Mutations in an antibody Fv modelled against a halobacterial STAS/SEC14 protein

The target was a STAS/SEC14 domain-containing protein from Halobacteria, possibly a single domain of it: MKRSGDSWSLEYDDGVVIGRFREGMPLSAFETGAYPAFEAICAQHSEDIIGTADLVELDDALGTEVLDIWEQAAQESSQLPNYRRGALVADGITNLSLKNKLRVPNAEIKGFENLDDAIAWARGED

The starting Fv, with its heavy chain (HC) and light chain (LC) each numbered sequentially, was: VH: EVQLVESGGGLVQPGGSLRLSCAASGYTRSLYYSNWVRQAPGKGLEWMGWIASLSRRTIYADSVKGRFTFSLDTSKSTAYLQMNSLRAEDTAVYYCARNGPALVIEYWGQGTLVTVSS VL: DIQMTQSPSSLSASVGDRVTITCKASQNIDSWLAWYQQKPGKAPKALIYSATILQSGVPYRFSGSGSGTDFTLTISSLQPEDFATYYCQQNYDNLWTFGQGTKVEIK

In silico complex, binder last:
């Protein structure tokens, strides 16, 4: 299953929502498009345990505004009954930054340098 | 600088209704849940629940479930608390608040007093 | 609901004293605990999150410890501005609860 907008796409593949987010994505596209689409995918697959693997290709992936968006999404998605693992792929990301900024209940959030490792981890292949 | 300002408090009779507003400024819309917390005179803090900014999902504490409704108008950066069927035990200072890291309740308004008496 | 019980309910102390406040959860909440300070007529202020991590701008004389069910807030050397009521709060589940508060008064 795939859903997309001008600057973002989500694809569901065997327990993982694979997100791609390109430079120039407006915050409103995330709020009104990508995040609601993610929740719809989780609801459609309510019997699956779901992880995410999000490739973030924004200029300032670790900037305060961008990290605030991902923190909000992580906190809200941690309330979903079937979401457990969130993998984030961005230049310069580290697990220490995620432990202090993106800590959420009921889910584990982790940074990766490549998408294939993120997908495997989000699916539980560790 | 994040600022939260409550308004709409006042005196109301038992069984009445009142709507509180919480205007937010100084941050992006990435901040978290909009919480409501109340404190009866001389008493401790009571968390009432939150509304989520992205999903609009709500959680209500049992003490207010069914009588109170949270809502957001993100175009005005404002959260609302609709209170119905008010009782004397609802007399309190009402705070709006927003979360920070690890869901700590980091940003608080100044509070607005609601008095329910006949 | 997860009940949070603080001890003591109140205490009197002098400037310079070491103050210890405890908070006990009715079940294991790992480290999902925060501490707040509230002065009369003011909104609460967050001091500690994740049981041990100090909020930005909070003086280092404040510290938090514990995990599971037993938690402690320590003020290593009490200052005049620290006379207030302190609350613990769990955010482990989706129905958050505060402790009943501990009032710290000047002796």
């Amino acid at each position: 299953m795939k859903r997309s907008g001008d600057s973002w796409s989500l694809e569901y593949d065997d327990g993982v929502v694979i997100g791609r987010f390109r430079e120039g994505m407006p915050l409103s596209a995330f709020e009104t498009g990508a995040y609601p689409a993610f929740e719809a995918i989780c609801a459609q697959h309510s019997e699956d345990i779901i992880g995410t693997a999000d490739l973030v290709e924004l200029d300032d992936a670790l900037g305060t505004e961008v990290l605030d968006i991902w923190e909000q999404a992580a906190q809200e998605s941690s309330q979903l009954p079937n979401y457990r693992r969130g993998a984030l792929v961005a230049d310069g990301i580290t697990n220490l930054s995620l432990k202090n900024k993106l800590r959420v209940p009921n889910a584990e959030i982790k940074g990766f340098e490549n998408l294939d490792d993120a997908i495997a981890w989000a699916r539980g292949e560790d | 600088e994040v600022q939260l300002v409550e308004s709409g408090g006042g005196l109301v009779q038992p069984g009445g209704s009142l709507r509180l507003s919480c205007a937010a400024s100084g941050y992006t819309r990435s901040l978290y849940y909009s919480n409501w917390v109340r404190q009866a005179p001389g008493k401790g803090l009571e968390w009432m629940g939150w509304i989520a900014s992205l999903s609009r999902r709500t959680i209500y504490a049992d003490s207010v479930k069914g009588r109170f409704t949270f809502s957001l108008d993100t175009s005005k950066s404002t959260a609302y608390l609709q209170m119905n069927s008010l009782r004397a035990e609802d007399t309190a200072v009402y705070y709006c608040a927003r979360n920070g890291p690890a869901l700590v309740i980091e940003y608080w308004g100044q509070g607005t007093l609601v008095t329910v008496s006949s | 609901d997860i009940q949070m019980t603080q001890s003591p309910s109140s205490l009197s102390a002098s400037v310079g004293d070491r103050v210890t406040i405890t908070c006990k959860a009715s079940q294991n909440i790992d480290s999902w605990l925060a501490w707040y300070q509230q002065k009369p007529g003011k909104a609460p202020k967050a001091l500690i999150y994740s049981a041990t991590i100090l909020q930005s701008g909070v003086p280092y004389r404040f510290s938090g410890s514990g995990s599971g069910t037993d938690f402690t807030l320590t003020i290593s050397s009490l200052q005049p501005e620290d006379f207030a009521t302190y609350y613990c709060q769990q955010n482990y589940d989706n129905l958050w609860t505060f402790g009943q508060g501990t009032k710290v008064e000047i002796k």

All structures here were predicted, and every statement about binding was computed from their interfaces rather than measured.

In the first mutant, with tyrosine in place of LC Trp32 in CDR-L1, the predicted bond with the target was weaker than in the parent sequence, at this point the starting design. Neither Fv could be placed on the target with confidence, so no particular contact could be blamed. Tyrosine keeps an aromatic ring but offers less flat surface than tryptophan, which may have mattered. The tryptophan was retained.

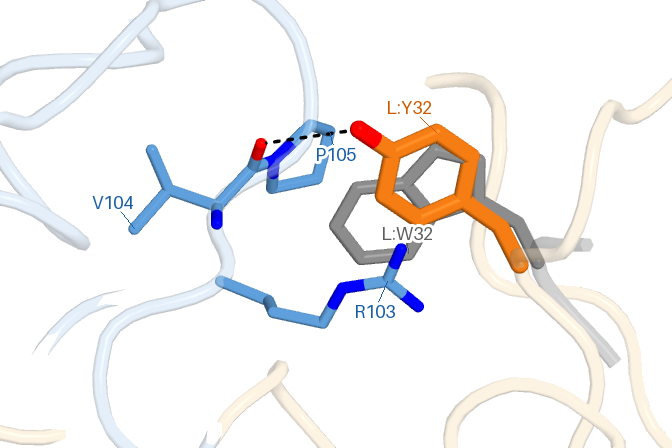
Tyrosine in place of LC Trp32 is shown with target Arg103, Val104 and Pro105, with the old side chain gray, the new one orange and the target's residues blue. Only one of the repeated predictions is pictured each time, with dashes for its possible hydrogen bonds; the text counts only contacts that most of the models share.

Arginine in place of HC Leu54, in CDR-H2, made the computed binding weaker. The mutation exchanged a compact hydrocarbon side chain for a long, positively charged one that is costly to remove from water. The position of the Fv was uncertain both before and after, so the models could not show whether that cost was responsible.

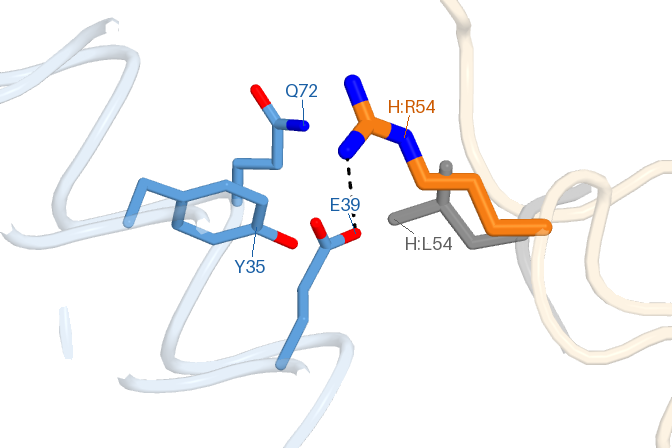
Arginine in place of HC Leu54 is shown with target Tyr35, Glu39 and Gln72, with the parent laid onto the mutant's pose.

With threonine in place of HC Arg29, in CDR-H1, the mutant's predicted binding roughly paralleled that of the parent sequence. A positive charge and much of the side chain's reach were removed to little effect. Since neither model had a dependable binding orientation, this said little about what the arginine might do in a settled interface, and it was left in place.

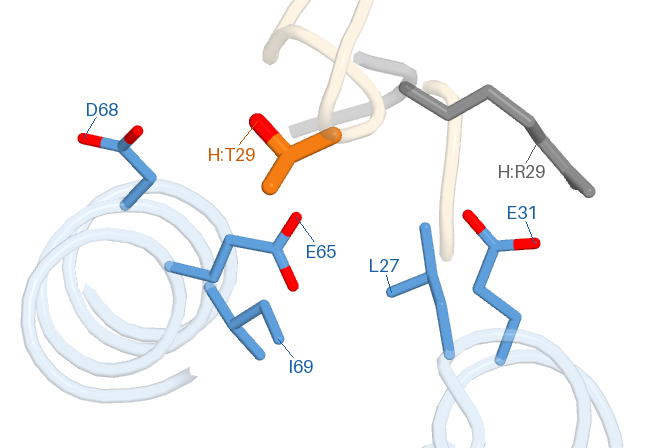
Threonine in place of HC Arg29 is shown with target Leu27, Glu31, Glu65, Asp68 and Ile69.

In the mutant with tyrosine in place of HC Leu54, the modelled bond with the target was weaker than in the parent sequence. Again there were no reliable contacts to compare. Arginine and tyrosine differ in charge, but both are longer than leucine and end in a polar group, so the two results together suggested a preference for a compact, nonpolar side chain. Leucine stayed.

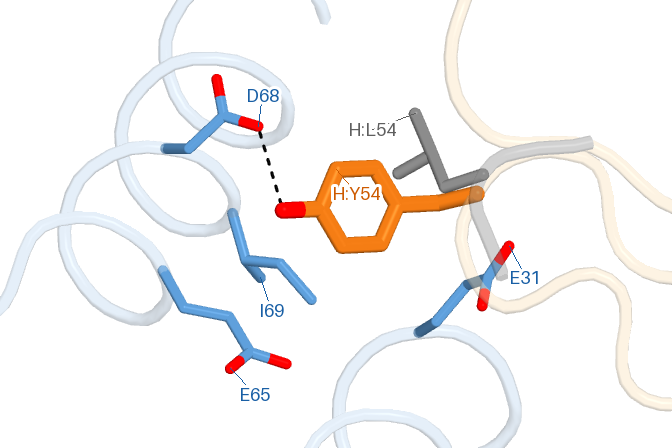
Tyrosine in place of HC Leu54 is shown with target Glu31, Glu65, Asp68 and Ile69, with the parent laid onto the mutant's pose.

Tyrosine in place of HC Ala52, also in CDR-H2, weakened the predicted binding. A large ring needs room that a methyl group does not, and crowding was one possible cause. With the docking of both parent and mutant unresolved, that remained a conjecture.

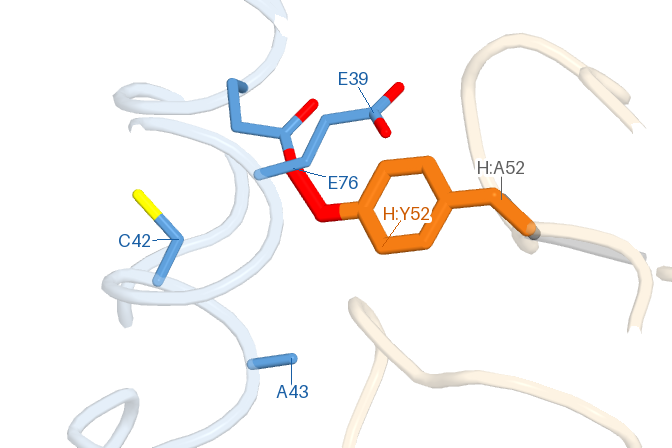
Tyrosine in place of HC Ala52 is shown with target Glu39, Cys42, Ala43 and Glu76, with the parent laid onto the mutant's pose.

The mutant with tyrosine in place of HC Gly100, in CDR-H3, underperformed the parent sequence in computed binding. Glycine lets a loop bend in ways other residues resist and leaves its backbone open to close approach. Tyrosine could have compromised either property, but the models were too uncertain to tell. The starting design remained the parent.

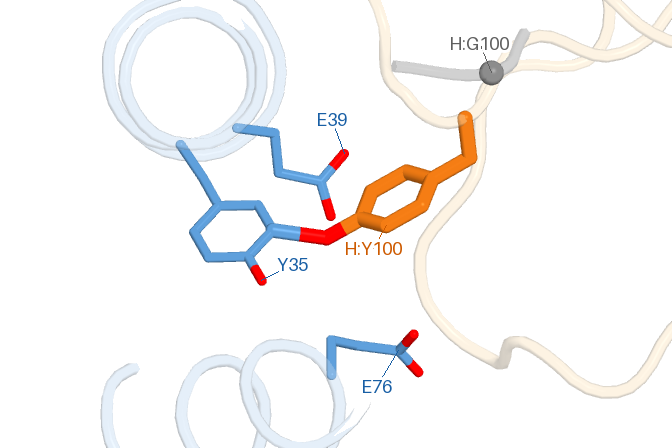
Tyrosine in place of HC Gly100 is shown with target Tyr35, Glu39 and Glu76, with the parent laid onto the mutant's pose.

With aspartate in place of LC Ser31, in CDR-L1, the predicted bond with the target was stronger than in the parent sequence. The Fv now adopted a credible orientation, in which LC Asp31 formed a salt bridge with Arg103 in a loop of the target. Serine can make hydrogen bonds but carries no charge, whereas a carboxylate complements the guanidinium group of arginine in both charge and geometry. The target is rich in acidic residues, and pairing with one of its scarcer basic ones may have helped to single out a binding site. This mutant became the parent sequence.

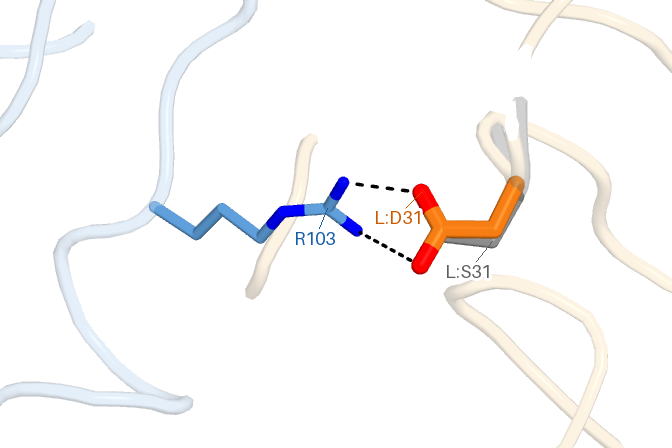
Aspartate in place of LC Ser31 is shown with target Arg103.

Lysine in place of HC Ala52 made the modelled binding much weaker. In the new parent, the alanine lay against Glu76 on a target helix, while the mutant had no well-defined placement. A lysine beside a glutamate might seem to promise a salt bridge, but opposite charges help only if there is space to arrange them. As tyrosine had also been unfavorable here, size was a likelier common cause than charge.

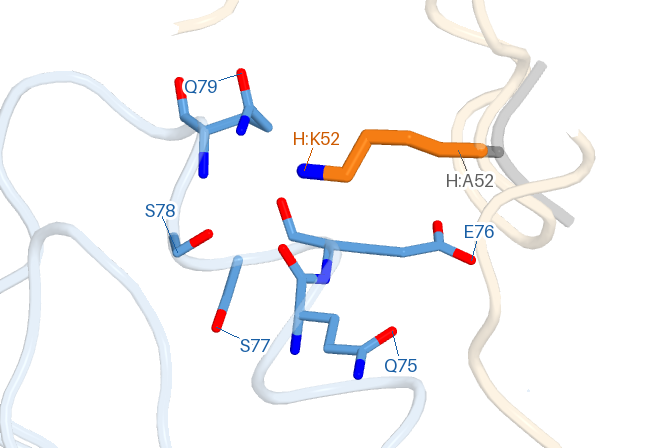
Lysine in place of HC Ala52 is shown with target Gln75, Glu76, Ser77, Ser78 and Gln79, with the mutant laid onto the parent's pose.

With aspartate in place of HC Leu103, in CDR-H3, the mutant's predicted binding fell far below that of the parent sequence. The leucine had rested against target Gln75, and without it the complex could no longer be modelled with confidence. Even a polar residue such as glutamine offers methylene groups for nonpolar packing. Aspartate probably gave up that packing and brought a poorly compensated charge to an acidic helix. The leucine was kept.

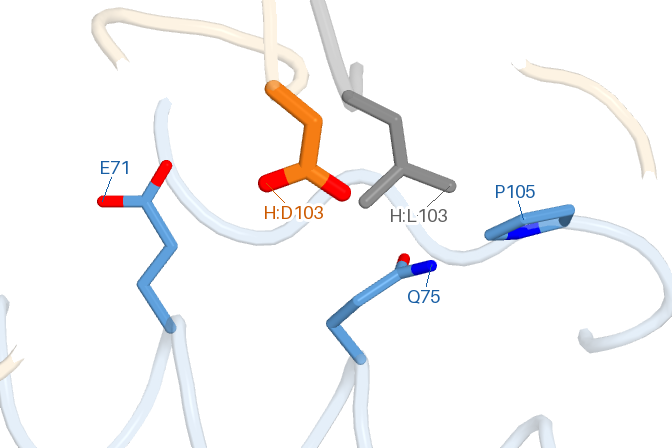
Aspartate in place of HC Leu103 is shown with target Glu71, Gln75 and Pro105.

In the mutant with threonine in place of HC Ser55, in CDR-H2, the computed bond with the target was far weaker than in the parent sequence. The serine had engaged target Glu76 through both side-chain and backbone hydrogen bonding, whereas the mutant's orientation was uncertain. Threonine preserves the hydroxyl but adds a methyl branch next to the backbone, which may have disturbed the loop or turned the hydroxyl away from its partner. Even this conservative mutation was poorly tolerated, and serine remained.

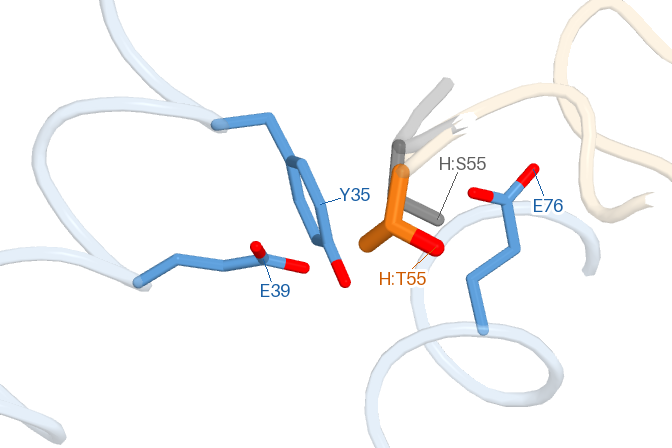
Threonine in place of HC Ser55 is shown with target Tyr35, Glu39 and Glu76, with the mutant laid onto the parent's pose.

Tyrosine in place of HC Ala52, this time in the parent carrying LC Asp31, again made the predicted binding weaker. The alanine's close fit against target Glu76 gave way to a model with no trustworthy interface. Larger residues had now fared worse whether charged or aromatic, which supported the inference that this position had little room to spare.

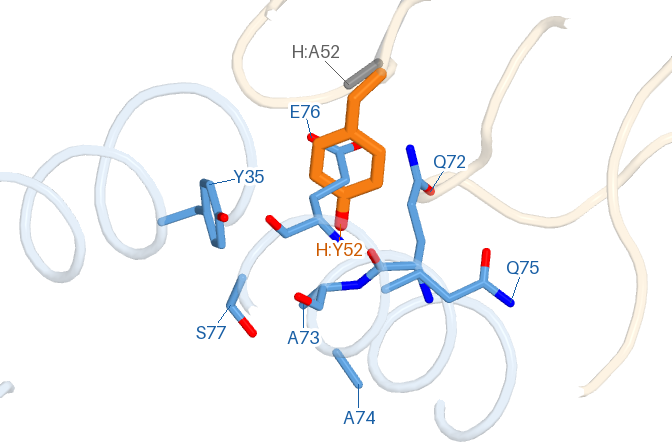
Tyrosine in place of HC Ala52 is shown with target Tyr35 and Gln72 through Ser77, with the mutant laid onto the parent's pose.

The mutant with aspartate in place of HC Tyr33, in CDR-H1, far outperformed the parent sequence in predicted binding. The tyrosine had packed against target Glu76, while the aspartate formed a hydrogen bond with target Gln72, about a helical turn away. Its neighbors gained contacts too: HC Trp50 now lay against Glu76, and HC Ser53 hydrogen-bonded to Gln72. Removing the ring may have let CDR-H2 settle more closely onto the helix, with the carboxylate providing an acceptor for the glutamine's amide. The aspartate also sat near the like charge of Glu76, a penalty that was apparently outweighed. This one mutation could not separate the benefit of smaller size from that of the new hydrogen bond. It was carried forward into the parent sequence.

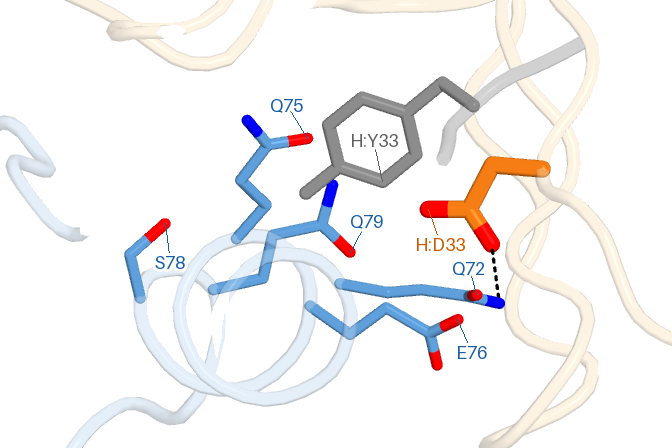
Aspartate in place of HC Tyr33 is shown with target Gln72, Gln75, Glu76, Ser78 and Gln79.

With glycine in place of HC Val104, in CDR-H3, the modelled bond with the target was about as strong as in the parent sequence. Neither residue made a consistent contact with the target, which probably explained why the side chain was dispensable even though the adjacent HC Leu103 had been so sensitive. With no clear gain, the valine was retained.

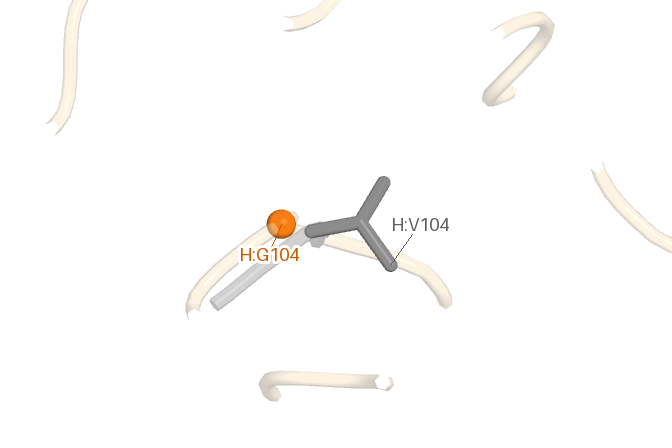
Glycine in place of HC Val104 is shown, with no target residue near enough to be drawn.

Arginine in place of LC Tyr49, a framework residue, made essentially no difference to predicted binding. Old and new side chains alike only grazed Asn100 in a target loop. At the rim of the interface, the added charge seemed to find nothing to pair with or repel, and the mutation was not adopted.

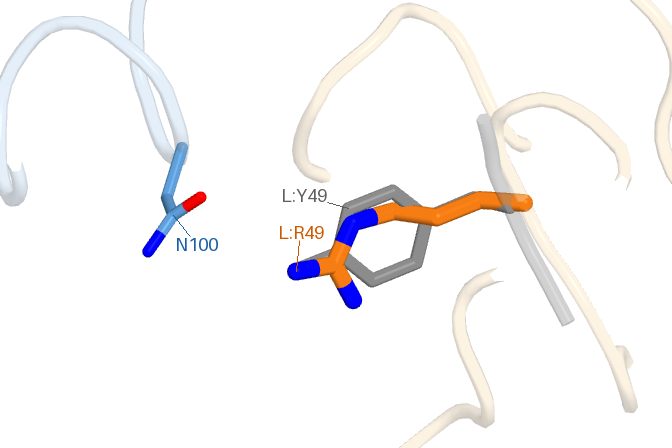
Arginine in place of LC Tyr49 is shown with target Asn100.

The best design overall carried aspartate in place of both LC Ser31 and HC Tyr33. It was predicted to bind far better than the starting Fv, although its interface was modelled with only moderate confidence. Its sequence was: VH: EVQLVESGGGLVQPGGSLRLSCAASGYTRSLYDSNWVRQAPGKGLEWMGWIASLSRRTIYADSVKGRFTFSLDTSKSTAYLQMNSLRAEDTAVYYCARNGPALVIEYWGQGTLVTVSS VL: DIQMTQSPSSLSASVGDRVTITCKASQNIDDWLAWYQQKPGKAPKALIYSATILQSGVPYRFSGSGSGTDFTLTISSLQPEDFATYYCQQNYDNLWTFGQGTKVEIK

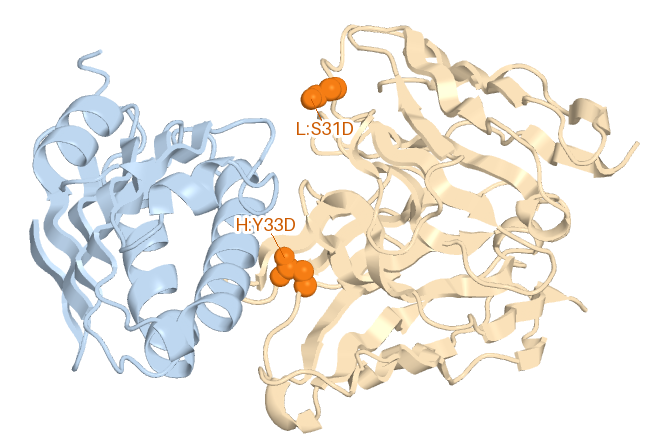
The whole final complex is shown with the target pale blue, the Fv pale orange and the side chains that differ from the start as orange spheres.

The predictions favored a binder that fitted closely along the target helix bearing Gln72, Gln75 and Glu76. Gln72 was served by short hydrogen-bonding side chains, HC Asp33 and Ser53. Glu76 was enclosed by the small HC Ala52, the ring of HC Trp50 and the hydroxyl of HC Ser55, with backbone hydrogen bonding along HC Ser53 to Ser55. Gln75 took nonpolar packing from HC Leu103 and hydrogen bonds from HC Asn99 and the backbone of HC Gly100. HC Leu54 filled a site among target Glu31, Tyr35, Gln72, Ala73 and Glu76, in keeping with the earlier preference for a compact hydrocarbon there.

In the target's loop, the models favored a carboxylate at LC position 31 for Arg103, supported by a hydrogen bond from LC Ser50 and the broad ring of LC Trp32 against Arg103, Val104 and Pro105. HC Arg29 and Arg57 formed salt bridges with target Glu31 and Glu39, though neither was tested in the final interface. The predictions disfavored bulk at HC position 52, branching at HC 55 and aspartate at HC 103 and, on the weaker evidence of uncertain models, tyrosine at HC 100 or LC 32 and longer, polar-tipped side chains at HC 54. The mutations at HC 104 and LC 49 mattered little. Overall, the predictions favored short, well-placed polar groups and snug nonpolar packing over added bulk.